Scientist: The target is the bacterial nitrite reductase (NAD(P)H) small subunit: MIIKREKEFQLICKVTDLKENEGKRFIIDDVEFAVFKVNGEIFALNNICPHQKSAIIYNGFIEDGKVVCPAHGWEFNLCDGKQGFGKSGLDSYSVKVENGNVYVKVFSKELDW

The starting minibinder is: SPLEEFYRIMLAFMGSYGFKLMKRLRRNFEKNYERYKDDPKELLEFFANYIRILSVMVGEKEVEPLREYVDYLAKQQ

Co-folded model of the target and the binder:
């Protein structure tokens, strides 16, 4: 059984450190994630593309509200990380913006023995 | 201008590959170029971002000439 272990919101950067439509990679407590700013809105997704388990989502490009993984073109919704139709996607992390600062709350998945 | 010429060099580079994902990236690149074409600093960063994406698709060795030239253009600012 998989259990989520949530962390507190942590400061990662300023809003102005993020460029429109460009991914930026961060690590909090061994959770590696990609952050995108798209039309001023900020999204945080796990950086591991599930196809080959490669840490490359931050190198993805943005199309129609999705990030497209550059390895094989798998698409993930920016708002929830989902691929659609019963496929698992990327873990999506909560984002909070306060006073021009970006905070992210990550979780890790652990096996519950 | 040198930046507009580099834009066309990047289009030709992407166009030299025939696979679907590259064609999709090329259209995405063209669409987003319009956003940055009048701001040289932002345009150079835009080029660098797509070179990084391209390196995942075709390998760093293939994109090395593009990366070197965009760095040269950035120094001419």
């Amino acid at each position: 059984m998989i259990i989520k272990r949530e962390k507190e919101f942590q400061l990662i950067c300023k809003v102005t450190d993020l460029k429109e439509n460009e991914g930026k990679r961060f690590i909090i407590d061994d959770v590696e994630f990609a952050v995108f700013k798209v039309n001023g809105e900020i999204f945080a997704l796990n950086n591991i593309c599930p196809h080959q388990k490669s840490a490359i989502i931050y190198n993805g490009f943005i199309e129609d509200g999705k990030v497209v993984c550059p390895a094989h073109g798998w698409e993930f919704n920016l708002c929830d990380g989902k691929q659609g139709f019963g496929k698992s996607g990327l873990d999506s992390y909560s984002v909070k913006v306060e006073n021009g600062n970006v905070y992210v709350k990550v979780f890790s998945k652990e096996l519950d023995w | 201008s040198p930046l507009e010429e580099f834009y066309r060099i990047m289009l030709a580079f992407m166009g030299s590959y025939g696979f679907k994902l590259m064609k999709r990236l090329r259209r995405n690149f063209e669409k987003n170029y319009e956003r940055y074409k009048d701001d040289p600093k932002e345009l150079l960063e835009f080029f660098a971002n797509y070179i990084r994406i391209l390196s995942v698709m075709v390998g760093e060795k293939e994109v090395e000439p593009l990366r070197e030239y965009v760095d040269y253009l950035a120094k001419q600012q």

Colleague: Every structure and every effect on binding discussed here is computed, not measured.

Scientist: The first step makes L21D and L25I in the binder's second helix. L21 lies against the target's F61, P70, H72 and G73, and L25 against F61. What happens?

Colleague: Predicted affinity decreases sharply, and no reliable complex emerges. Burying aspartate on a largely nonpolar patch is probably costly, though L25I may contribute. The starting design remains the reference, the best so far, on which each step builds.

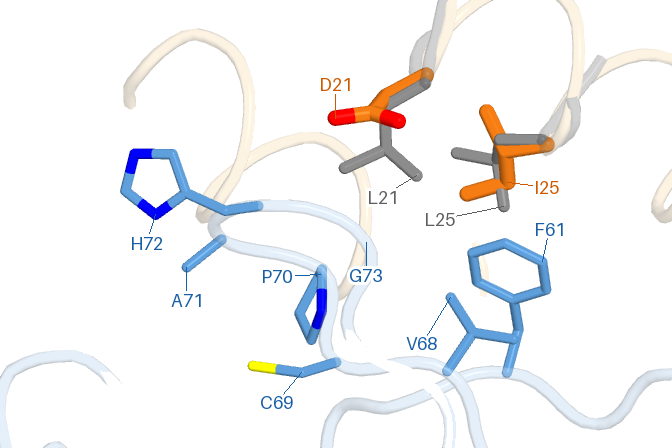
L21D and L25I near target F61, P70 and H72, with old side chains gray, new ones orange and target residues blue. The close-ups each come from a single predicted structure, whose polar contacts are dashed; the text goes by what most predictions agree on, which may be fewer bonds.

Scientist: What about L25V with N32A? L25 touches target F61, and N32 hydrogen-bonds to target N21.

Colleague: The pair is predicted to weaken binding. V25 still reaches F61, but A32 makes no lasting contact, and salt bridges from binder R35 and R52 to target E20 and E22 disappear. Either shortened side chain could be responsible.

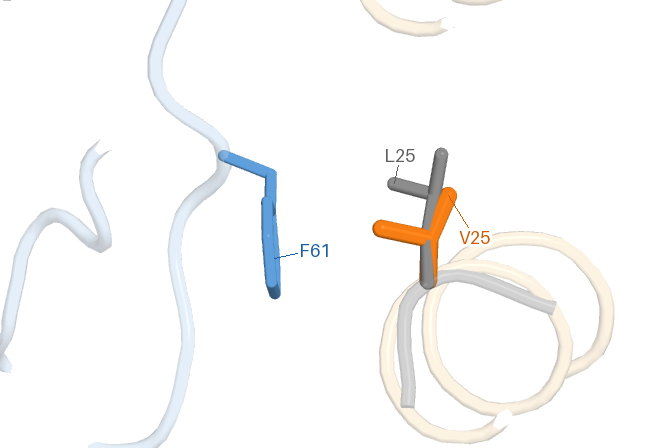
L25V beside target F61.

Scientist: Next come L21P and R24K. L21 occupies the patch around target P70, while R24 rests on target F61, E63, V68 and E75, forming salt bridges with both glutamates.

Colleague: That comes out behind in the prediction. P21 touches only target A71 and H72. K24 keeps the E75 bridge and hydrogen-bonds to the G73 backbone, while binder N28 and K31 take over at E63. The bridges to E20 and E22 vanish. Both new residues miss F61, which may explain the loss, and proline may also distort the helix.

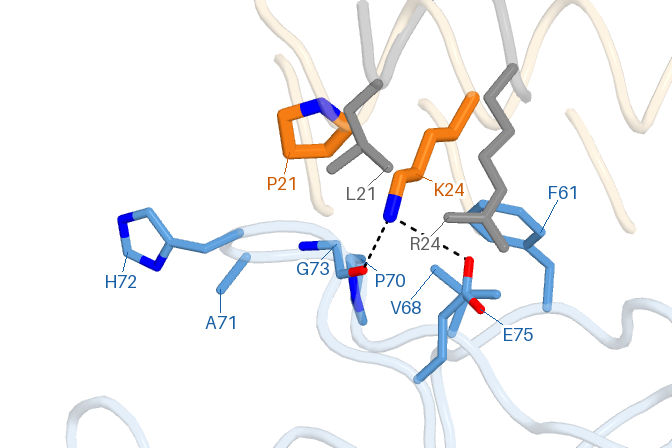
L21P and R24K near target F61, A71, H72, G73 and E75.

Scientist: And R24M with I53V? R24 bridges target E63 and E75, and I53, in the third helix, contacts target F61.

Colleague: A predicted loss. M24 lies along F61, E63 and V68, and V53 still meets F61, but methionine cannot form salt bridges. Binder K31 pairs with target E63 and D64, apparently without making up for the missing arginine or the smaller valine.

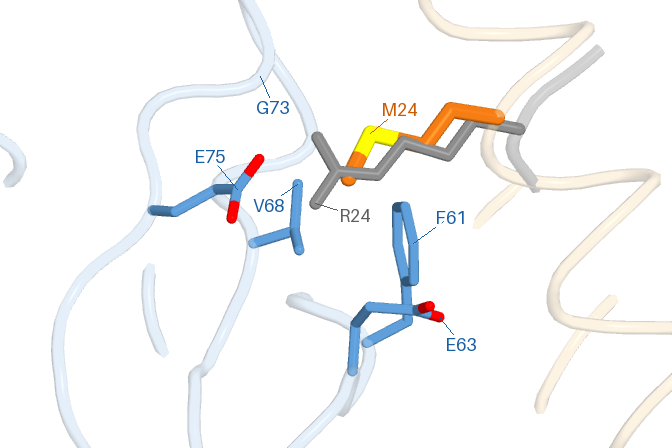
R24M among target F61, E63, V68 and E75.

Scientist: How do I53Q and V56Y fare? Binder I53 touches target F61, and binder V56 touches target N59 and P70.

Colleague: They are disfavored by the calculation. Q53 reaches N59 and F61, while Y56 adds contact with target I56 and a hydrogen bond to N59. However, binder R24 loses its packing against E63, V68 and E75. A polar amide beside F61 may fit poorly, or the bulky tyrosine may shift the binder.

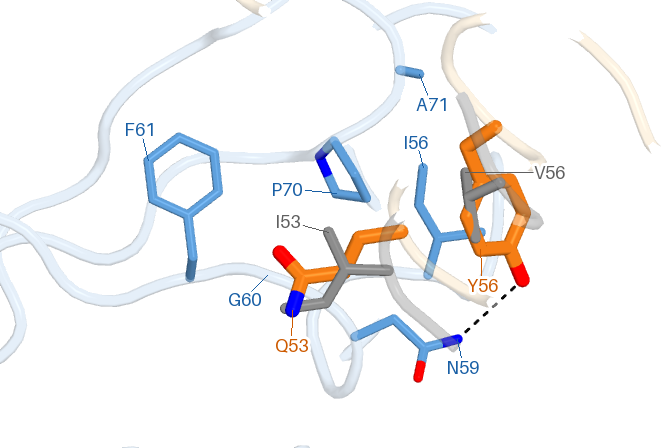
V56Y and I53Q near target I56, N59, F61 and P70.

Scientist: Now take N28V and R35L. N28 touches target F61 and hydrogen-bonds to the I62 backbone, and R35 forms a salt bridge with target E20.

Colleague: Predicted affinity is about unchanged, so the reference stays. V28 and L35 keep touching F61 and E20 without the polar bonds. Binder R24 loses some packing, while N32 settles against target N21, and R52 against Y58 and N59. These gains and losses may cancel.

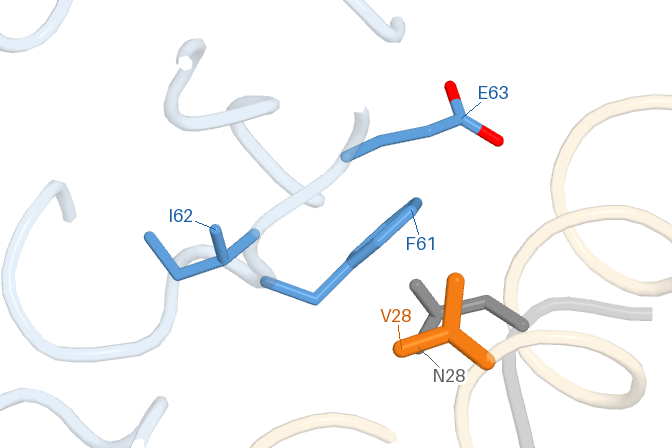
N28V beside target F61, I62 and E63.

Scientist: What does L25D do alone, at the leucine touching target F61?

Colleague: It brings a large predicted loss, with no dependable bound arrangement. Covering an aromatic ring with a carboxylate probably strips the charge of water and gives it no partner in return.

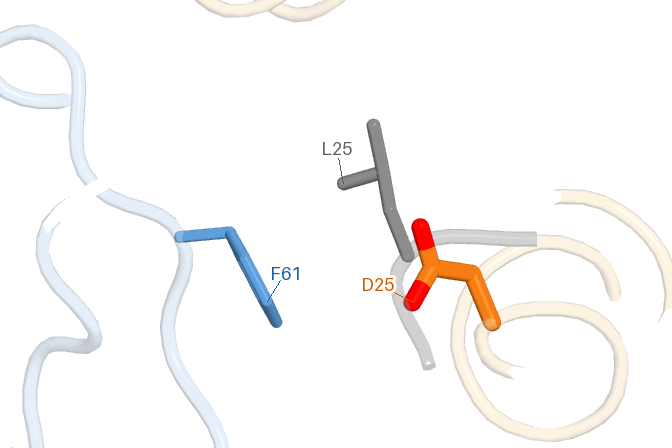
L25D beside target F61, with the variant laid onto the reference's pose.

Scientist: Suppose R24T accompanies L25V. Both old residues touch target F61, and R24 also reaches V68, E63 and E75.

Colleague: Predicted affinity decreases. T24 and V25 contact only F61, and binder N28 and K31 engage E63 instead. Threonine seems too short, as well as uncharged, to do arginine's job, although the valine may share the blame.

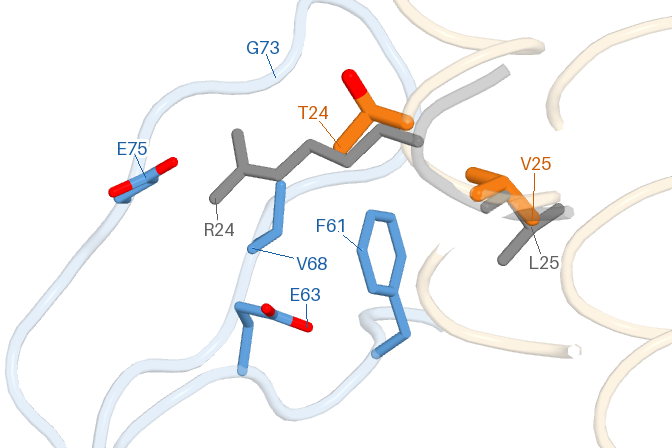
R24T and L25V near target F61, E63, V68 and E75.

Scientist: What of I9V in the first helix and S55G in the third? Neither old residue consistently touches the target.

Colleague: The calculation finds essentially no difference, and neither is kept. The new residues also stay clear of the target. Binder R52 loses its bridge to target E22, suggesting that this bridge is not decisive alone.

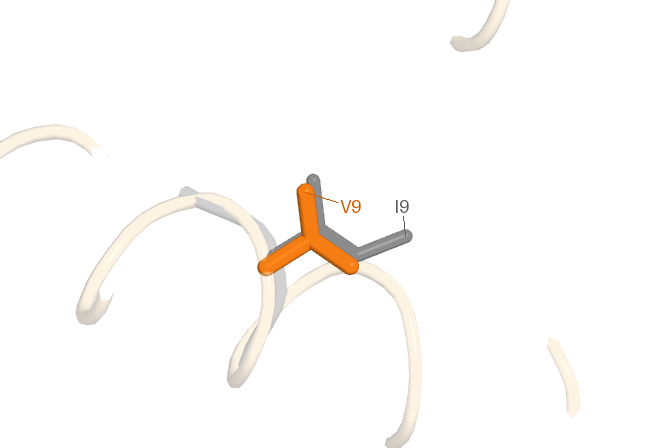
I9V, with no target residue close enough to draw.

Scientist: How about N28L alone, replacing the asparagine that meets target F61 and the I62 backbone?

Colleague: It comes out behind in the prediction. L28 touches F61 without the hydrogen bond, and binder R24 loses contact with that ring. Valine also lacked the bond yet was tolerated alongside R35L, so leucine's extra bulk may be crowding R24.

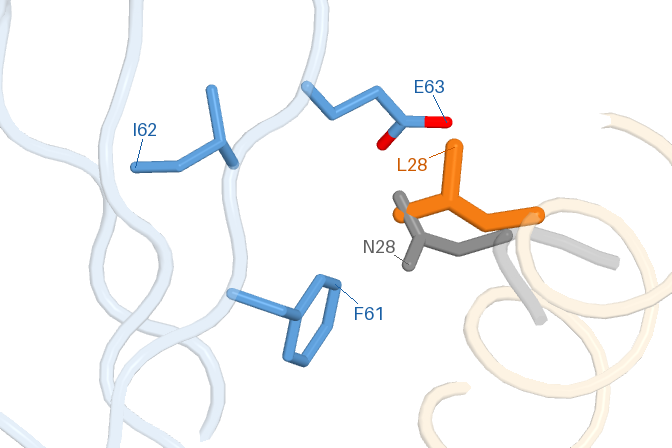
N28L beside target F61, I62 and E63.

Scientist: The next step pairs L21F with E45Y. L21 nestles among target F61, P70, H72 and G73, and E45 forms a salt bridge with target K19.

Colleague: This is predicted to weaken binding greatly, leaving no trustworthy placement of the binder. Phenylalanine may be too large for leucine's site, and tyrosine removes the charge facing K19. Their effects cannot be separated.

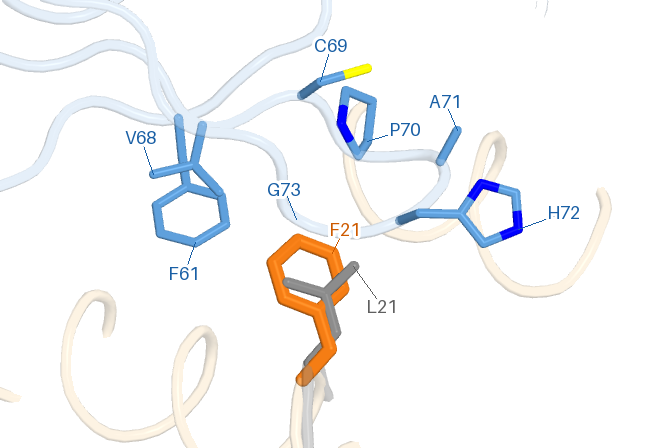
L21F near target F61, P70, H72 and G73.

Scientist: And N28D with Y36W? N28 touches target F61 and bonds to the I62 backbone, while Y36 bonds to the backbone of target E20.

Colleague: The calculation strongly disfavors them and settles on no convincing complex. Aspartate would put negative charge near F61 and E63, and tryptophan swaps a hydroxyl for a bigger ring system. Either could disrupt the fit.

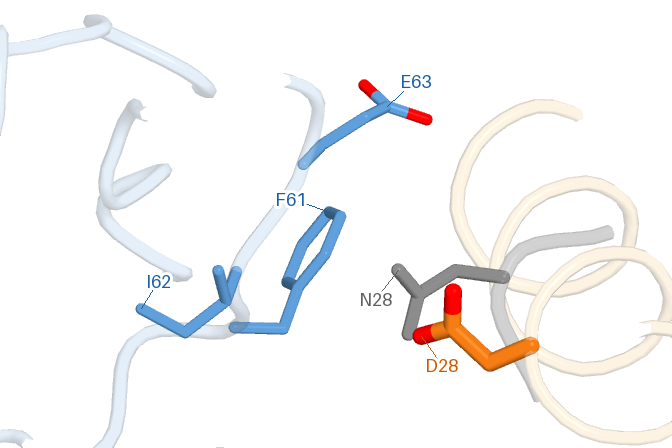
N28D near target F61, I62 and E63, with the variant superimposed on the reference's pose.

Scientist: What if R24T goes with I53V? Both old residues border target F61, with R24 also bridging E63 and E75.

Colleague: Predicted affinity falls steeply. T24 and V53 both touch F61, and binder K31 pairs with target E63 and D64, but the arginine's bridges are gone. This fares worse than R24M with I53V, suggesting that side-chain length at position 24 matters as well as charge.

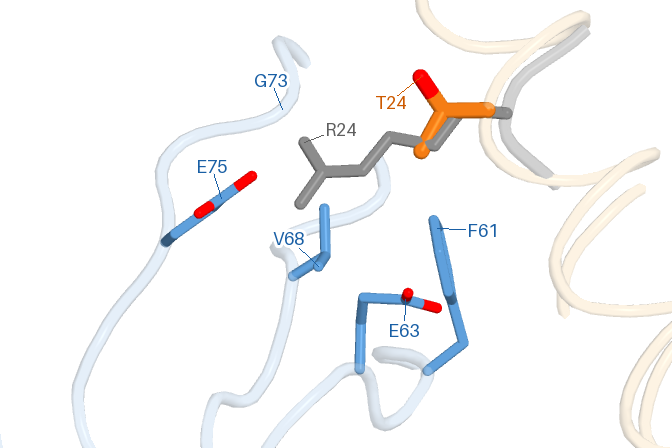
R24T near target F61, E63, V68 and E75.

Scientist: Then there is E42A, at a third-helix glutamate with no persistent target contact.

Colleague: That is a predicted gain, and it becomes the reference. A42 has no persistent contact either, so direct interactions don't explain it. Alanine may steady the helix, or removing a negative charge may suit the acidic target surface.

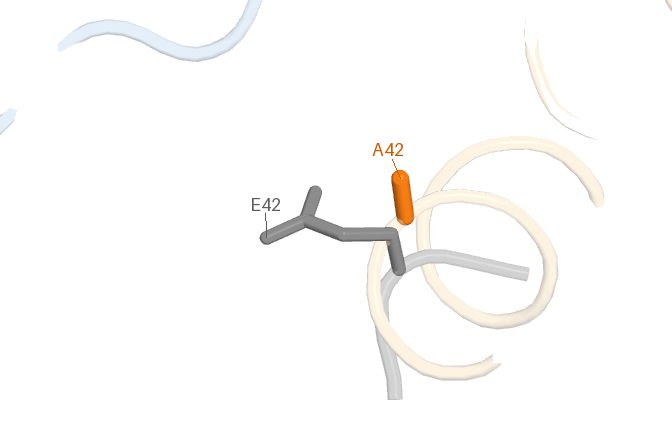
E42A, with no target residue near enough to show.

Scientist: On that background, what do E45D and K61E do? E45 now touches target K19 without a salt bridge, and binder K61, in the fourth helix, has no regular target contact.

Colleague: They come out ahead in the prediction, and both join the reference. D45 touches K19 and forms a salt bridge with it, while E61 makes no lasting contact. The shorter acid may position its charge better, though K61E could contribute indirectly.

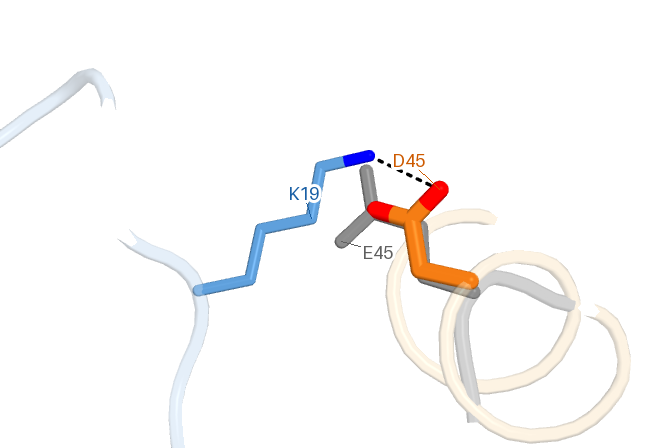
E45D beside target K19.

Scientist: Consider R24E with Y36F. R24 lies against target F61, V68 and E75 and bridges E63 and E75, while Y36 only grazes target E20 and N21.

Colleague: The predicted loss is large. F36 rests against E20, and binder N28 and K31 engage E63, but E24 holds no stable contact. Repulsion by the target's glutamates is the likeliest cause, though Y36F is not tested alone.

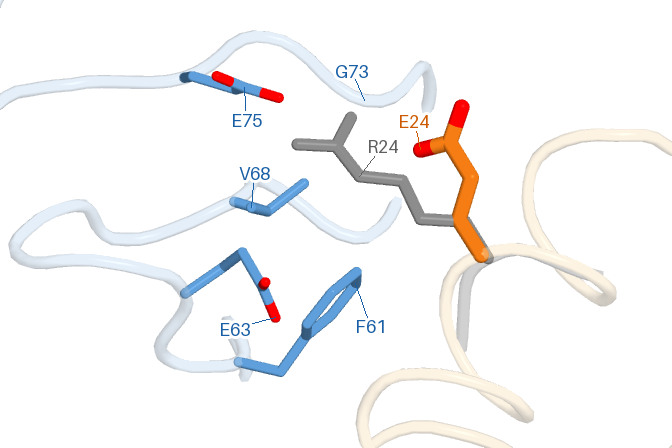
R24E near target F61, E63, V68 and E75.

Scientist: What about R24M and R52F? R24 pairs with target E63 and E75, and R52 hydrogen-bonds to target N59 and the G23 backbone.

Colleague: Predicted affinity decreases drastically, and the binder finds no credible position. R24M still allowed a complex when paired with I53V on the starting design, so also losing R52's hydrogen bonds plausibly removes another anchor.

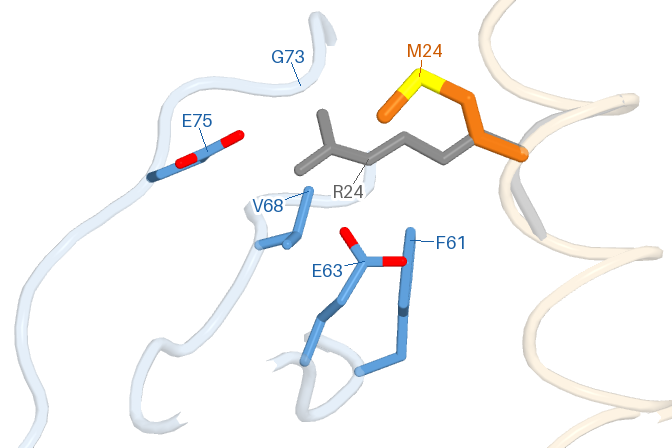
R24M near target F61, E63, V68 and E75, with the variant overlaid on the reference's pose.

Scientist: How does the binder take N49H and M57D? N49 contacts target E22, and M57 contacts target P70.

Colleague: It comes out far behind in the prediction. H49 still meets E22, and binder Y36 regains its bond to the E20 backbone, but D57 only brushes P70 and A71. Trading a nonpolar cover on proline for a charge probably hurts, although histidine may too.

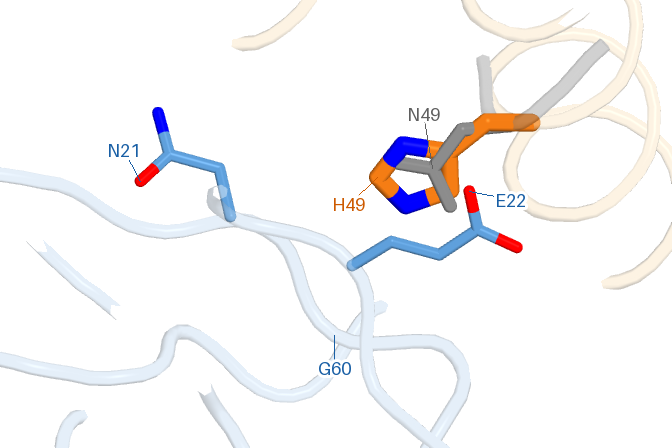
N49H near target N21, E22 and G60.

Scientist: And I9E with K20A? Neither binder I9 nor binder K20 stays in touch with the target.

Colleague: This pair is predicted to strengthen binding and becomes the reference. Neither new residue makes a lasting contact, so the interface offers no explanation. An effect on the binder's own helices is possible.

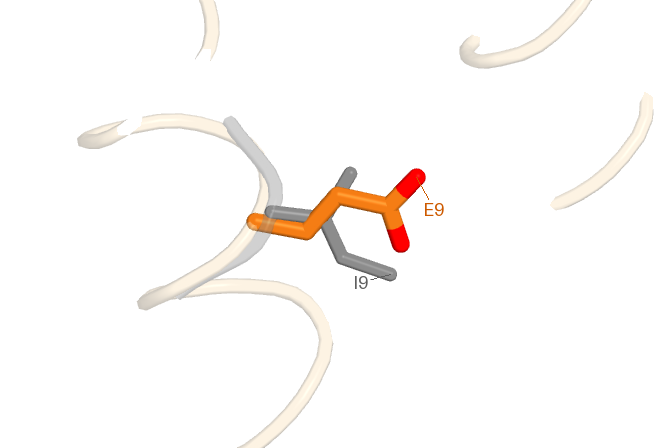
I9E, with no target residue within drawing range.

Scientist: Which design is best overall?

Colleague: The one carrying I9E, K20A, E42A, E45D and K61E. It comes out far ahead of the start in the prediction, with a confidently modelled interface. Its sequence is: SPLEEFYREMLAFMGSYGFALMKRLRRNFEKNYERYKDDPKALLDFFANYIRILSVMVGEEEVEPLREYVDYLAKQQ

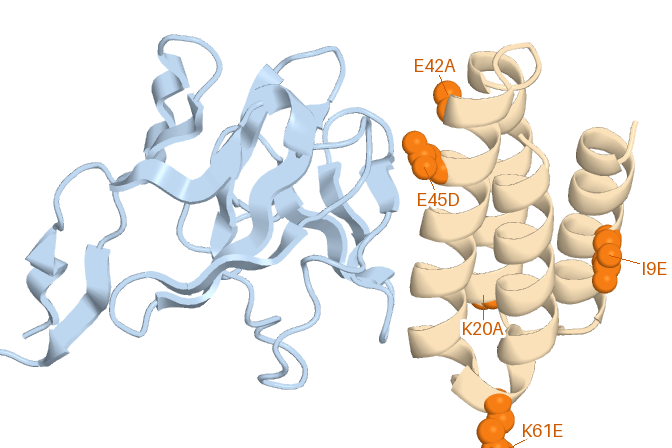
The final complex, with the target pale blue, the binder pale orange and side chains that differ from the start as orange spheres.

Scientist: So what does this target want from a binder?

Colleague: The predictions favor a nonpolar cover over target F61 and P70, supplied by binder L21, L25, I53, V56 and M57. They favor a long, positive arginine at 24, lying across F61 and V68 and pairing with E63 and E75, and a compact residue at 28, where asparagine bonds to the I62 backbone. Along the polar edge, the best design has D45 facing target K19, R35 facing E20, N49 beside N21 and E22, and R52 engaging E22, G23, Y58 and N59. R35 appears more replaceable than R24.

The calculations argue against acids at binder positions 21, 24, 25, 28 and 57, against shrinking the side chains around F61, and against extra bulk at 21 or 28. Most of that evidence comes from paired replacements, and only L25D and N28L isolate a loss. The favored replacements leave the central contacts in place and, apart from E45D, fall at positions without lasting target contact.